The surface covered by this binder has two parts: a strand near the start of the target, with an open edge that another strand can pair with, and a greasy helix near the target's end. The target is the DNA polymerase III alpha subunit from Vibrionaceae, possibly only one domain of it. Every structure and binding outcome described here was computed, and none was measured in a laboratory.

Target sequence: MKKQSANTVIVLDFETTGLSPNMGDRAIEIGAVKIENGQVVDQFQQLMNPGFRVSSFIEGYTGISNYMLADAQPCDVVMNDFADFIQATT

The binder is a 93-residue miniprotein. Starting sequence: RDLAAIRLEARSAGDDTVTLTTDDGREVTFSKEDSPDSARLFAIFDMLLALLRNGSVWRILYASDDDGVLEIEHDGIELIINLAALAPPLRER

In the starting model, the binder's strand 5 ran alongside the target strand, with the backbones of G76, E78, I80 and N82 hydrogen-bonded to T8, I10 and L12 of the target. L79 and I80 packed against target residues I10, V9, V11 and I86. From the binder's helix 1, M47 reached target F14 and M79, while L51 lay on F82, A83 and I86. This design was the first parent, and each trial was compared with the parent of the moment.

Trial 1 made one edit, I81F, in strand 5. The I81F variant looks like a worse binder than the parent, by prediction. I81 had packed on the target's L12, and F81 still did. The pose moved, however, and neighboring N82 lost its backbone hydrogen bond to L12 and its packing on D13. The bulkier aromatic ring may have disturbed the strand pairing. The parent stood.

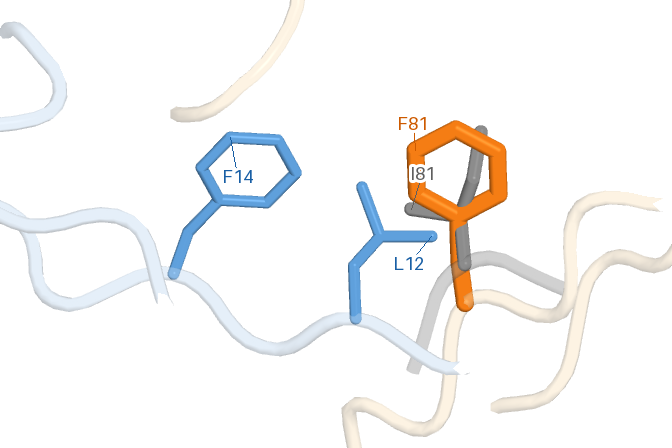
I81F beside the target's L12 and F14, with the old side chain gray, the new one orange and the target's residues blue. The close-ups each come from a single predicted structure, whose polar contacts are dashed; the discussion ignores those that don't recur across predictions.

Trial 2 paired M47F, in helix 1, with I81Y, in strand 5. Together they are likely detrimental to binding the target, by a large margin. In the parent, M47 packed on F14 and M79 and I81 on L12; for the variant, the model gave no placement firm enough to read contacts from. Both edits put a rigid aromatic ring where a flexible or smaller greasy side chain had been, which may be the trouble, but the pair cannot be separated. The parent stood.

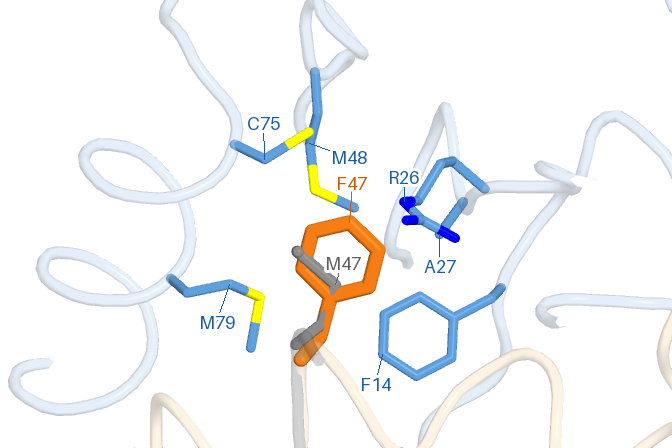
M47F in helix 1, with the target's F14, R26, A27, M48, C75 and M79.

Trial 3 combined K32V, in a loop, R40G, in helix 1, and L90I, in helix 2. The variant binds the target about as well as the parent, probably. None of the three original residues had a lasting contact with the target, and afterward only G40 came near it, grazing T16. With so little at stake in the contacts, a flat result is unsurprising. The parent stood.

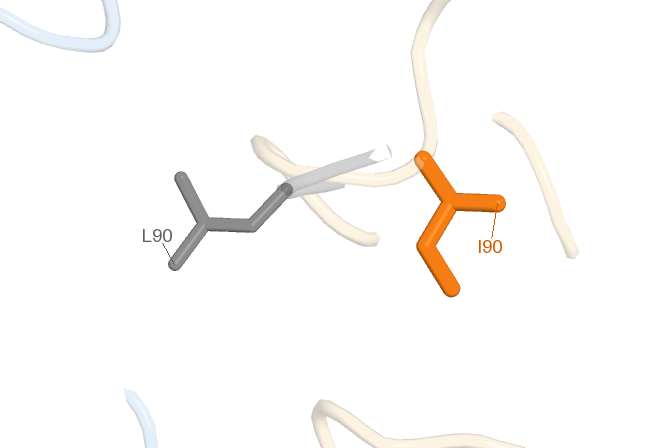
L90I, with the old binder laid onto the new pose; no target residue is close enough to be drawn.

Trial 4 combined E78M, in strand 5, with A85E, in the loop after it. The variant looks like neither a better nor a worse binder than the parent, by prediction. M78 kept everything E78 had: backbone hydrogen bonds to T8 and I10, and packing on V9. A85 had only brushed D13 and F14, and E85 lost even that. The backbone bonds do not rely on a particular side chain, which probably explains the tolerance at 78. The parent stood.

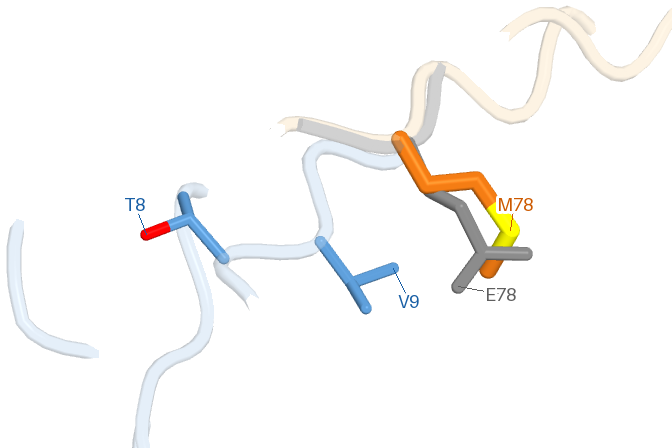
E78M beside the target's T8 and V9.

Trial 5 combined D16F, in a loop, with I44V, in helix 1. The pair is likely neutral for binding the target. Residue 16 touched nothing before or after. I44 had no lasting contact, and V44 gained a faint one with F14. Valine is only slightly smaller than isoleucine and just as greasy, so little change would be expected there. The parent stood.

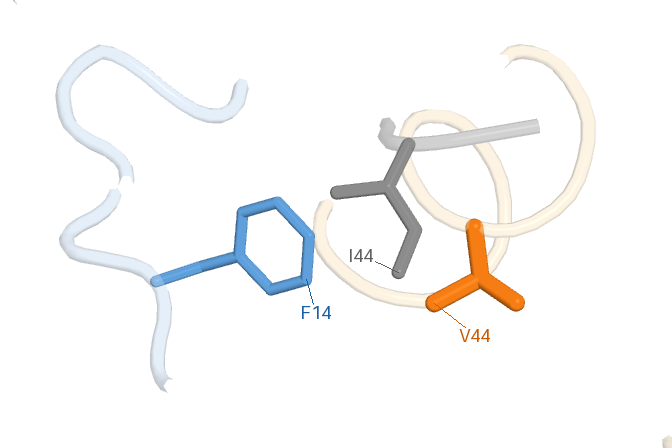
I44V near the target's F14, with the old binder laid onto the new pose.

Trial 6 combined E78T, in strand 5, L86A, in the loop after it, and P89F, in helix 2. The variant binds the target better than the parent, probably. T78 kept the backbone hydrogen bonds to T8 and I10 but gave up the packing on V9. A86 came lightly against D13, F14 and E15, while F89 touched nothing. The pose shifted, bringing A39 onto T16 and D25 and R40 onto F14. That resettling of helix 1 may account for the gain, though no single edit can be credited. All three edits were carried forward in the new parent.

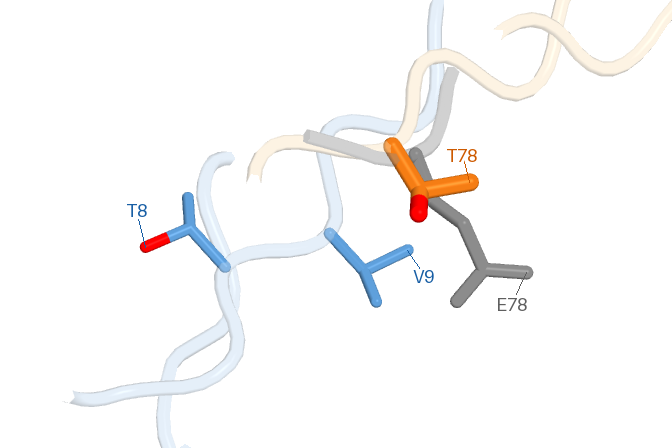
E78T beside the target's T8 and V9.

Trial 7 made one edit, P88A, in helix 2. The P88A variant looks like a worse binder than the parent, by prediction. Neither P88 nor A88 contacted the target, yet the pose moved, and helix 1 lost R40's packing on F14, D46's on C75 and A50's on N80. Proline is stiffer than alanine, so the edit may have loosened the support behind the interface. The parent stood.

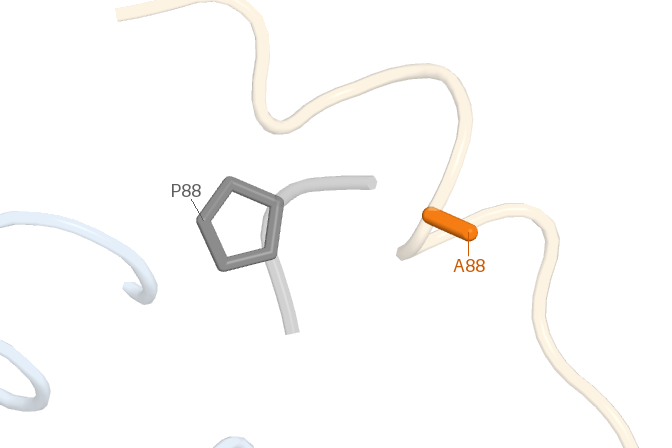
P88A, with the old binder laid onto the new pose; no target residue is close enough to be drawn.

Trial 8 combined I80V, in strand 5, with A87N, in a loop. The pair is likely neutral for binding the target. V80 kept the backbone hydrogen bonds to I10 and L12 and the packing on V11, losing only V9. N87 gained packing on D13, F89 met V33 and L90 met E29. Valine is a modest trim of isoleucine, which fits the small effect, and the new contacts brought no predicted benefit. The parent stood.

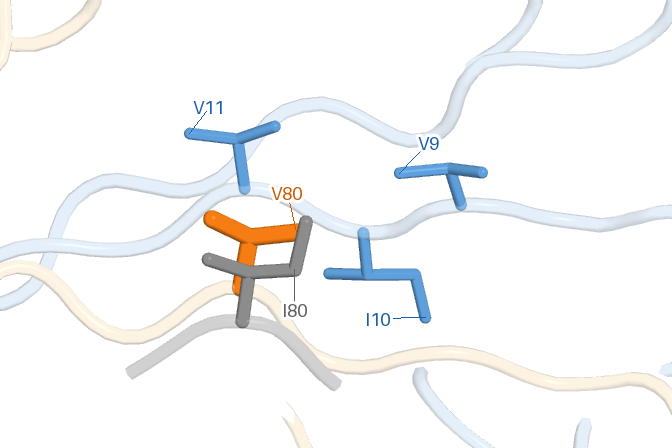
I80V beside the target's V9, I10 and V11.

Trial 9 made one edit, I81L, in strand 5. The I81L variant binds the target worse than the parent, probably. L81 packed on L12 just as I81 had, and the two side chains are equal in size and similarly greasy. The contacts do not explain this result. The parent stood.

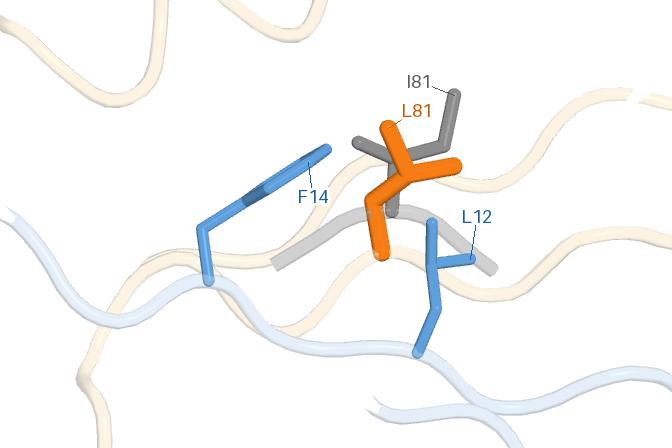
I81L beside the target's L12 and F14.

Trial 10 combined L51F, in helix 1, with I77S, in strand 5. The variant looks like a much worse binder than the parent, by prediction. L51 had packed on A83 and I86, and I77 on T8 and I86, so both edits fell on the greasy patch around I86. The modelled complex was too uncertain to show what replaced those contacts. Serine is small and polar, a poor substitute for isoleucine there, but the larger ring at 51 could equally be at fault. The parent stood.

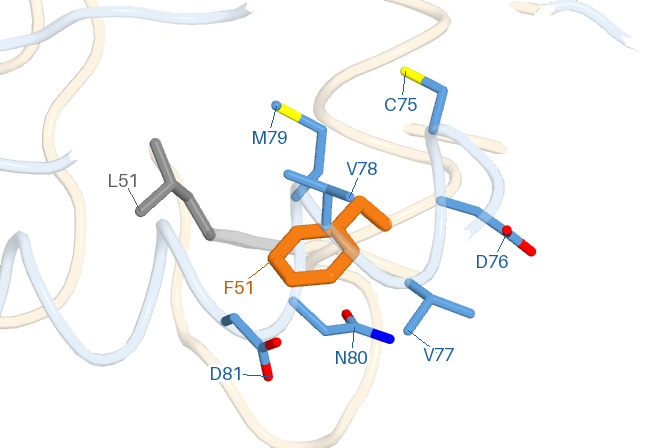
L51F laid onto the earlier design's pose, with the target's C75 to D81.

Trial 11 combined D46K, in helix 1, with A84S, in a loop. The pair is likely detrimental to binding the target. D46 had packed on C75 and M79, and K46 held neither; S84 lost a light touch on D13. M47 gained F14 and A27, but A39 let go of T16, D25 and R26. Reversing the charge at 46 may have pushed helix 1 out of place, although the edits were not tested apart. The parent stood.

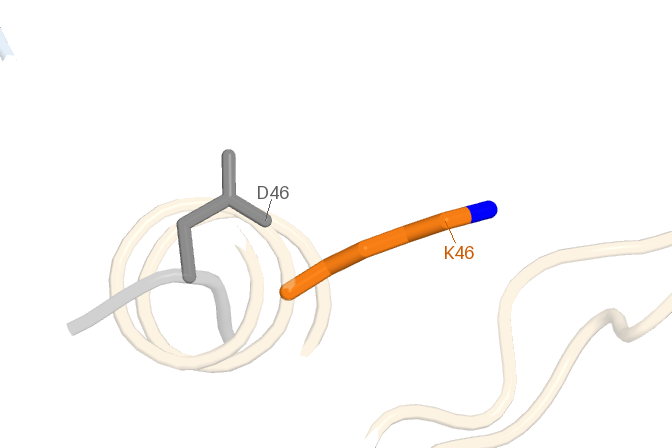
D46K, with the old binder laid onto the new pose; no target residue is close enough to be drawn.

Trial 12 combined S56F, in the loop after helix 1, with E92R, in helix 2. The variant binds the target better than the parent, probably. S56 had touched nothing, whereas F56 packed on A83, I86 and Q87. R92, like E92, made no lasting contact. A43 moved onto T16, D25 and R26, while A39 lost T16 and R26 and R40 lost F14. The large aromatic side chain probably helped by covering more of the greasy helix, though E92R may have contributed. Both edits were carried forward in the new parent.

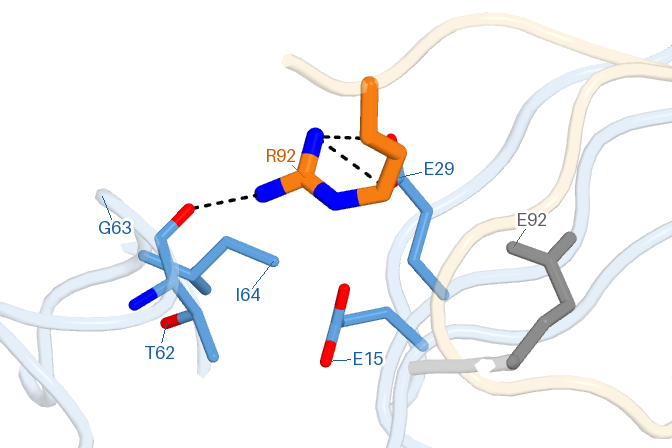
E92R near the target's E15, E29, T62, G63 and I64, with the old binder laid onto the new pose.

Trial 13 combined F56M, in the loop after helix 1, L79Y, in strand 5, and R93N, at the end of the chain. The variant looks like a much worse binder than the parent, by prediction. F56 had covered A83, I86 and Q87, and L79 had packed on I10, L12 and I86; R93 had no lasting contact. The variant's position on the target could not be trusted. Tyrosine brings a polar hydroxyl into L79's greasy surroundings, a likely strain, but the blame remains shared. The parent stood.

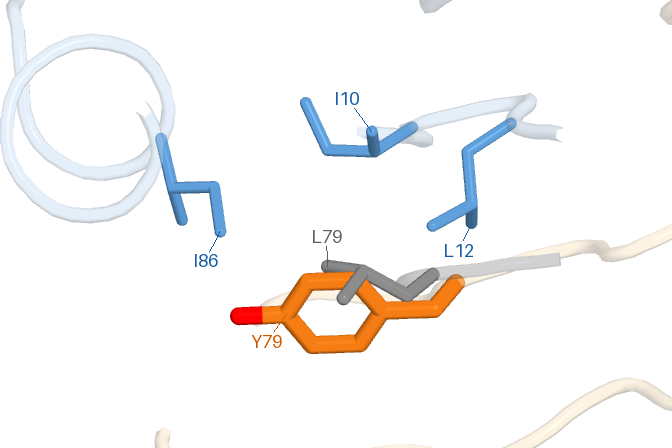
L79Y beside the target's I10, L12 and I86.

Trial 14 combined M47A, in helix 1, with L90R, in helix 2. The pair is likely detrimental to binding the target. M47 had packed on F14, A27, M48, C75 and M79; A47 kept only F14 and M79. R90 lost L90's packing on G31, and L51 came away from A83 and I86. Alanine is too small to fill methionine's space, which may explain much of the loss. The parent stood.

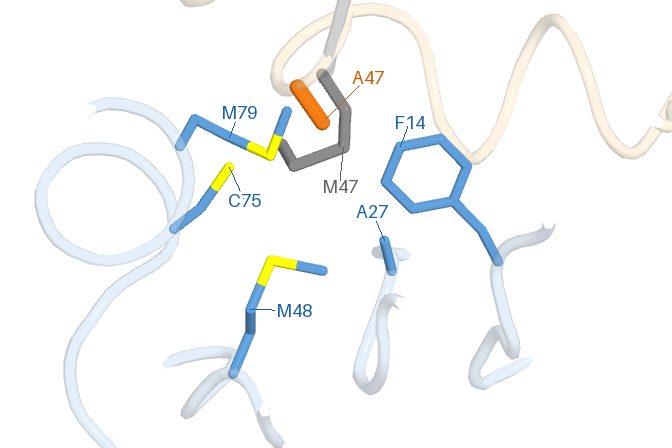
M47A beside the target's F14, A27, M48, C75 and M79.

Trial 15 combined D75E, in a loop, with I77F and I80T, both in strand 5. The variant binds the target much worse than the parent, probably. D75 had merely grazed S5, but I77 packed on T8 and I86, and I80 on V9 and V11. No dependable arrangement emerged for the variant. A larger ring at 77 and a more polar side chain at 80 both disturb a greasy contact, and either could be responsible. The parent stood.

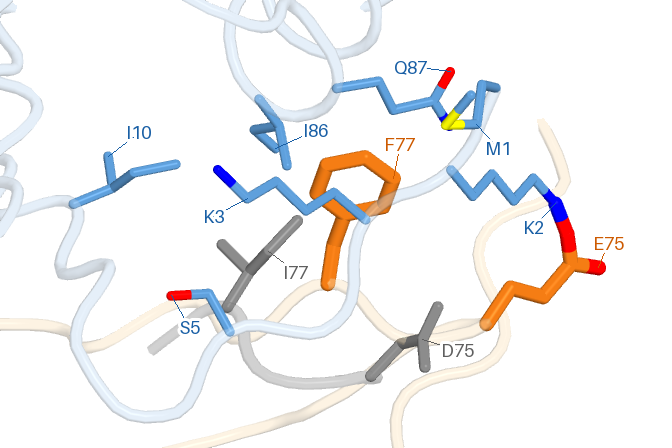
I77F and D75E, with the target's M1, K2, K3, S5, I10, I86 and Q87.

Trial 16 combined N54W, at the end of helix 1, L90R, in helix 2, and R93M, at the end of the chain. The variant looks like a worse binder than the parent, by prediction. N54 had a hydrogen bond to N80 and packed on A83; W54 kept A83 and added Q87 but lost the bond. R90 formed a salt bridge with E29, yet R40 lost its salt bridge with D13 and its hydrogen bond to the backbone of F14. The lost polar contacts may have outweighed the new ones. The parent stood.

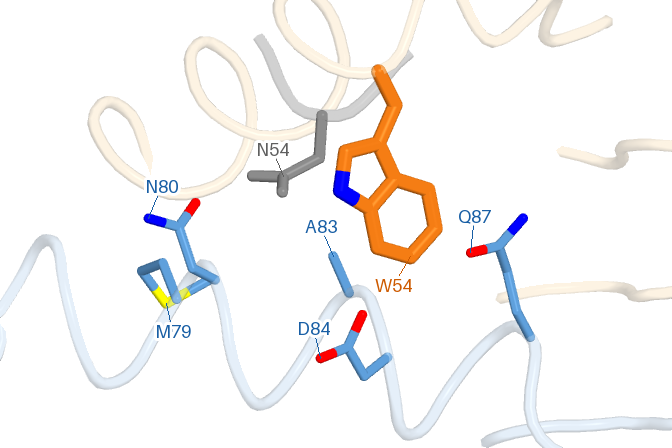
N54W beside the target's M79, N80, A83, D84 and Q87.

Trial 17 combined L79Y, in strand 5, with L90M and R92M, both in helix 2. The three are likely detrimental to binding the target, by a large margin. L79 had packed on I10, L12 and I86 and L90 on G31, while R92 touched nothing; the variant gave no reliable contacts to compare. The polar hydroxyl at 79 is again a plausible cause, but not an isolated one. The parent stood.

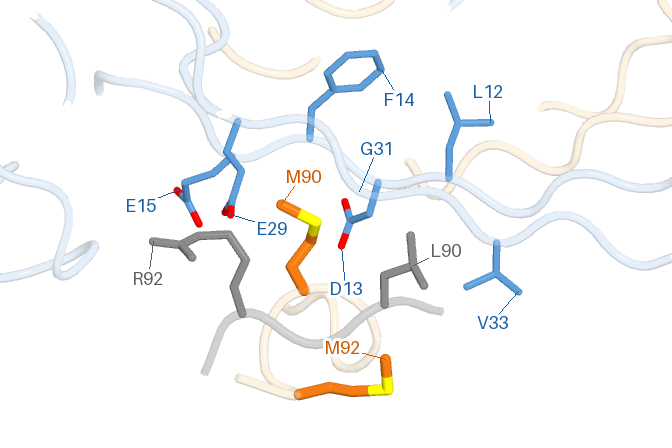
L90M and R92M laid onto the earlier design's pose, with the target's L12, D13, F14, E15, E29, G31 and V33.

Trial 18 made one edit, L90R, in helix 2. The L90R variant binds the target better than the parent, probably. R90 gave up packing on G31 for light touches on E15 and T62. As the pose shifted, R40 packed on F14, A43 gained a backbone hydrogen bond with A27, and M47 exchanged F14 and A27 for L12. A positive charge near the acidic E15 is a reasonable explanation. The edit was carried forward in the new parent.

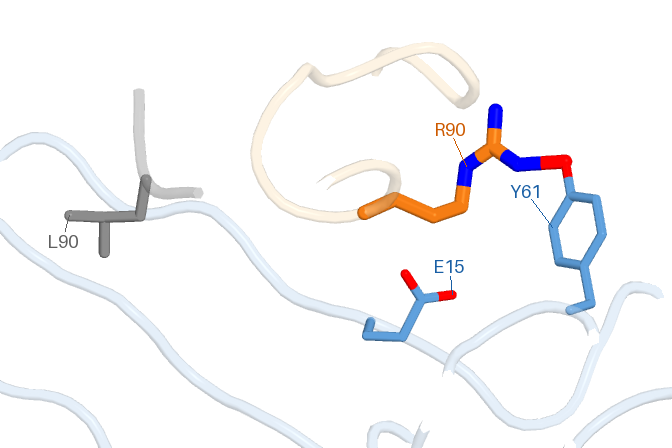
L90R near the target's E15 and Y61, with the old binder laid onto the new pose.

Trial 19 combined P36D and S38V, both in helix 1. The variant looks like a much worse binder than the parent, by prediction. D36 still packed on L19, as P36 had, and residue 38 touched nothing either way. Strand 5 even gained packing on V9, V11 and I86, while A43 lost R26 and M47 lost L12 and I30. A charged side chain suits greasy L19 poorly, but the contacts do not account for so large a drop. The parent stood.

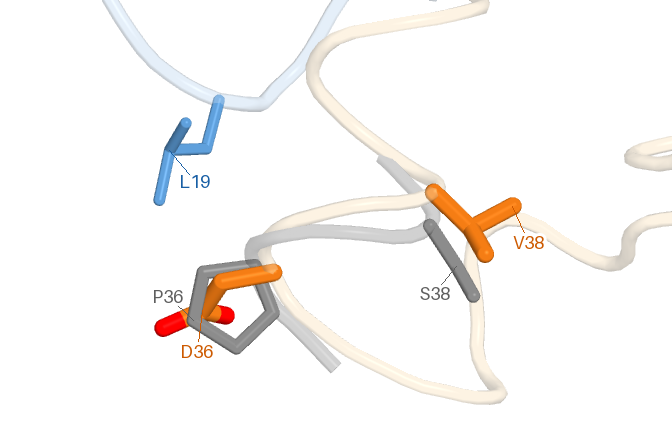
P36D and S38V beside the target's L19.

The best design overall was therefore the one from trial 18, carrying E78T, L86A, P89F, S56F, E92R and L90R. It is predicted to bind far better than the start. Final sequence: RDLAAIRLEARSAGDDTVTLTTDDGREVTFSKEDSPDSARLFAIFDMLLALLRNGFVWRILYASDDDGVLEIEHDGITLIINLAAAAPFRRRR

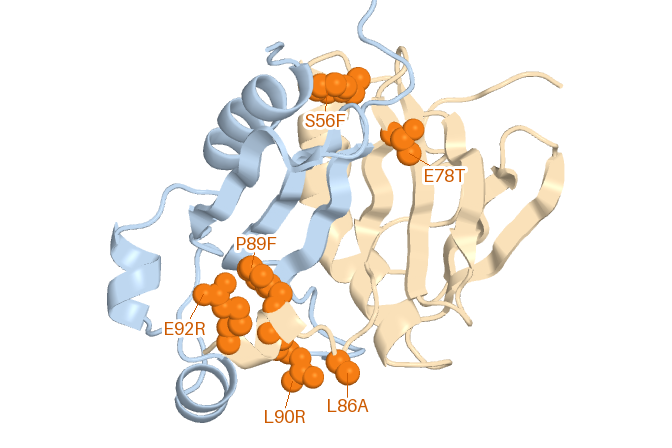
The whole final complex, with the target pale blue, the binder pale orange and the side chains that differ from the start shown as orange spheres.

What the predictions favor is, first, a binder strand whose backbone pairs with T8, I10 and L12 of the target. Position 78 contributes through its backbone and accepted E, M or T without a predicted loss. The side chains at 77, 79 and 80 should stay greasy: I80V was tolerated alongside A87N, whereas every combination containing I77S, I77F, I80T or L79Y fared far worse. I81 is best left alone, since F and L each hurt by themselves.

Against the target's closing helix, the predictions favor leucine at 51, methionine at 47 and a large aromatic at 56, together covering M79, A83 and I86. Replacements at 47 and 51 did poorly, though always in company. N54 is worth keeping for its hydrogen bond to N80.

Charge should complement the target. In the final model, D46 forms a salt bridge with R26 and R93 one with E29, while R90 lies near E15. L90R is the one gain seen in isolation; its failures alongside M47A and N54W suggest that those companions did the harm. D46K, tested with A84S, points the same way. Finally, P88 deserves protection although it touches nothing, and P36 probably does too, with the doubt that S38V changed alongside it.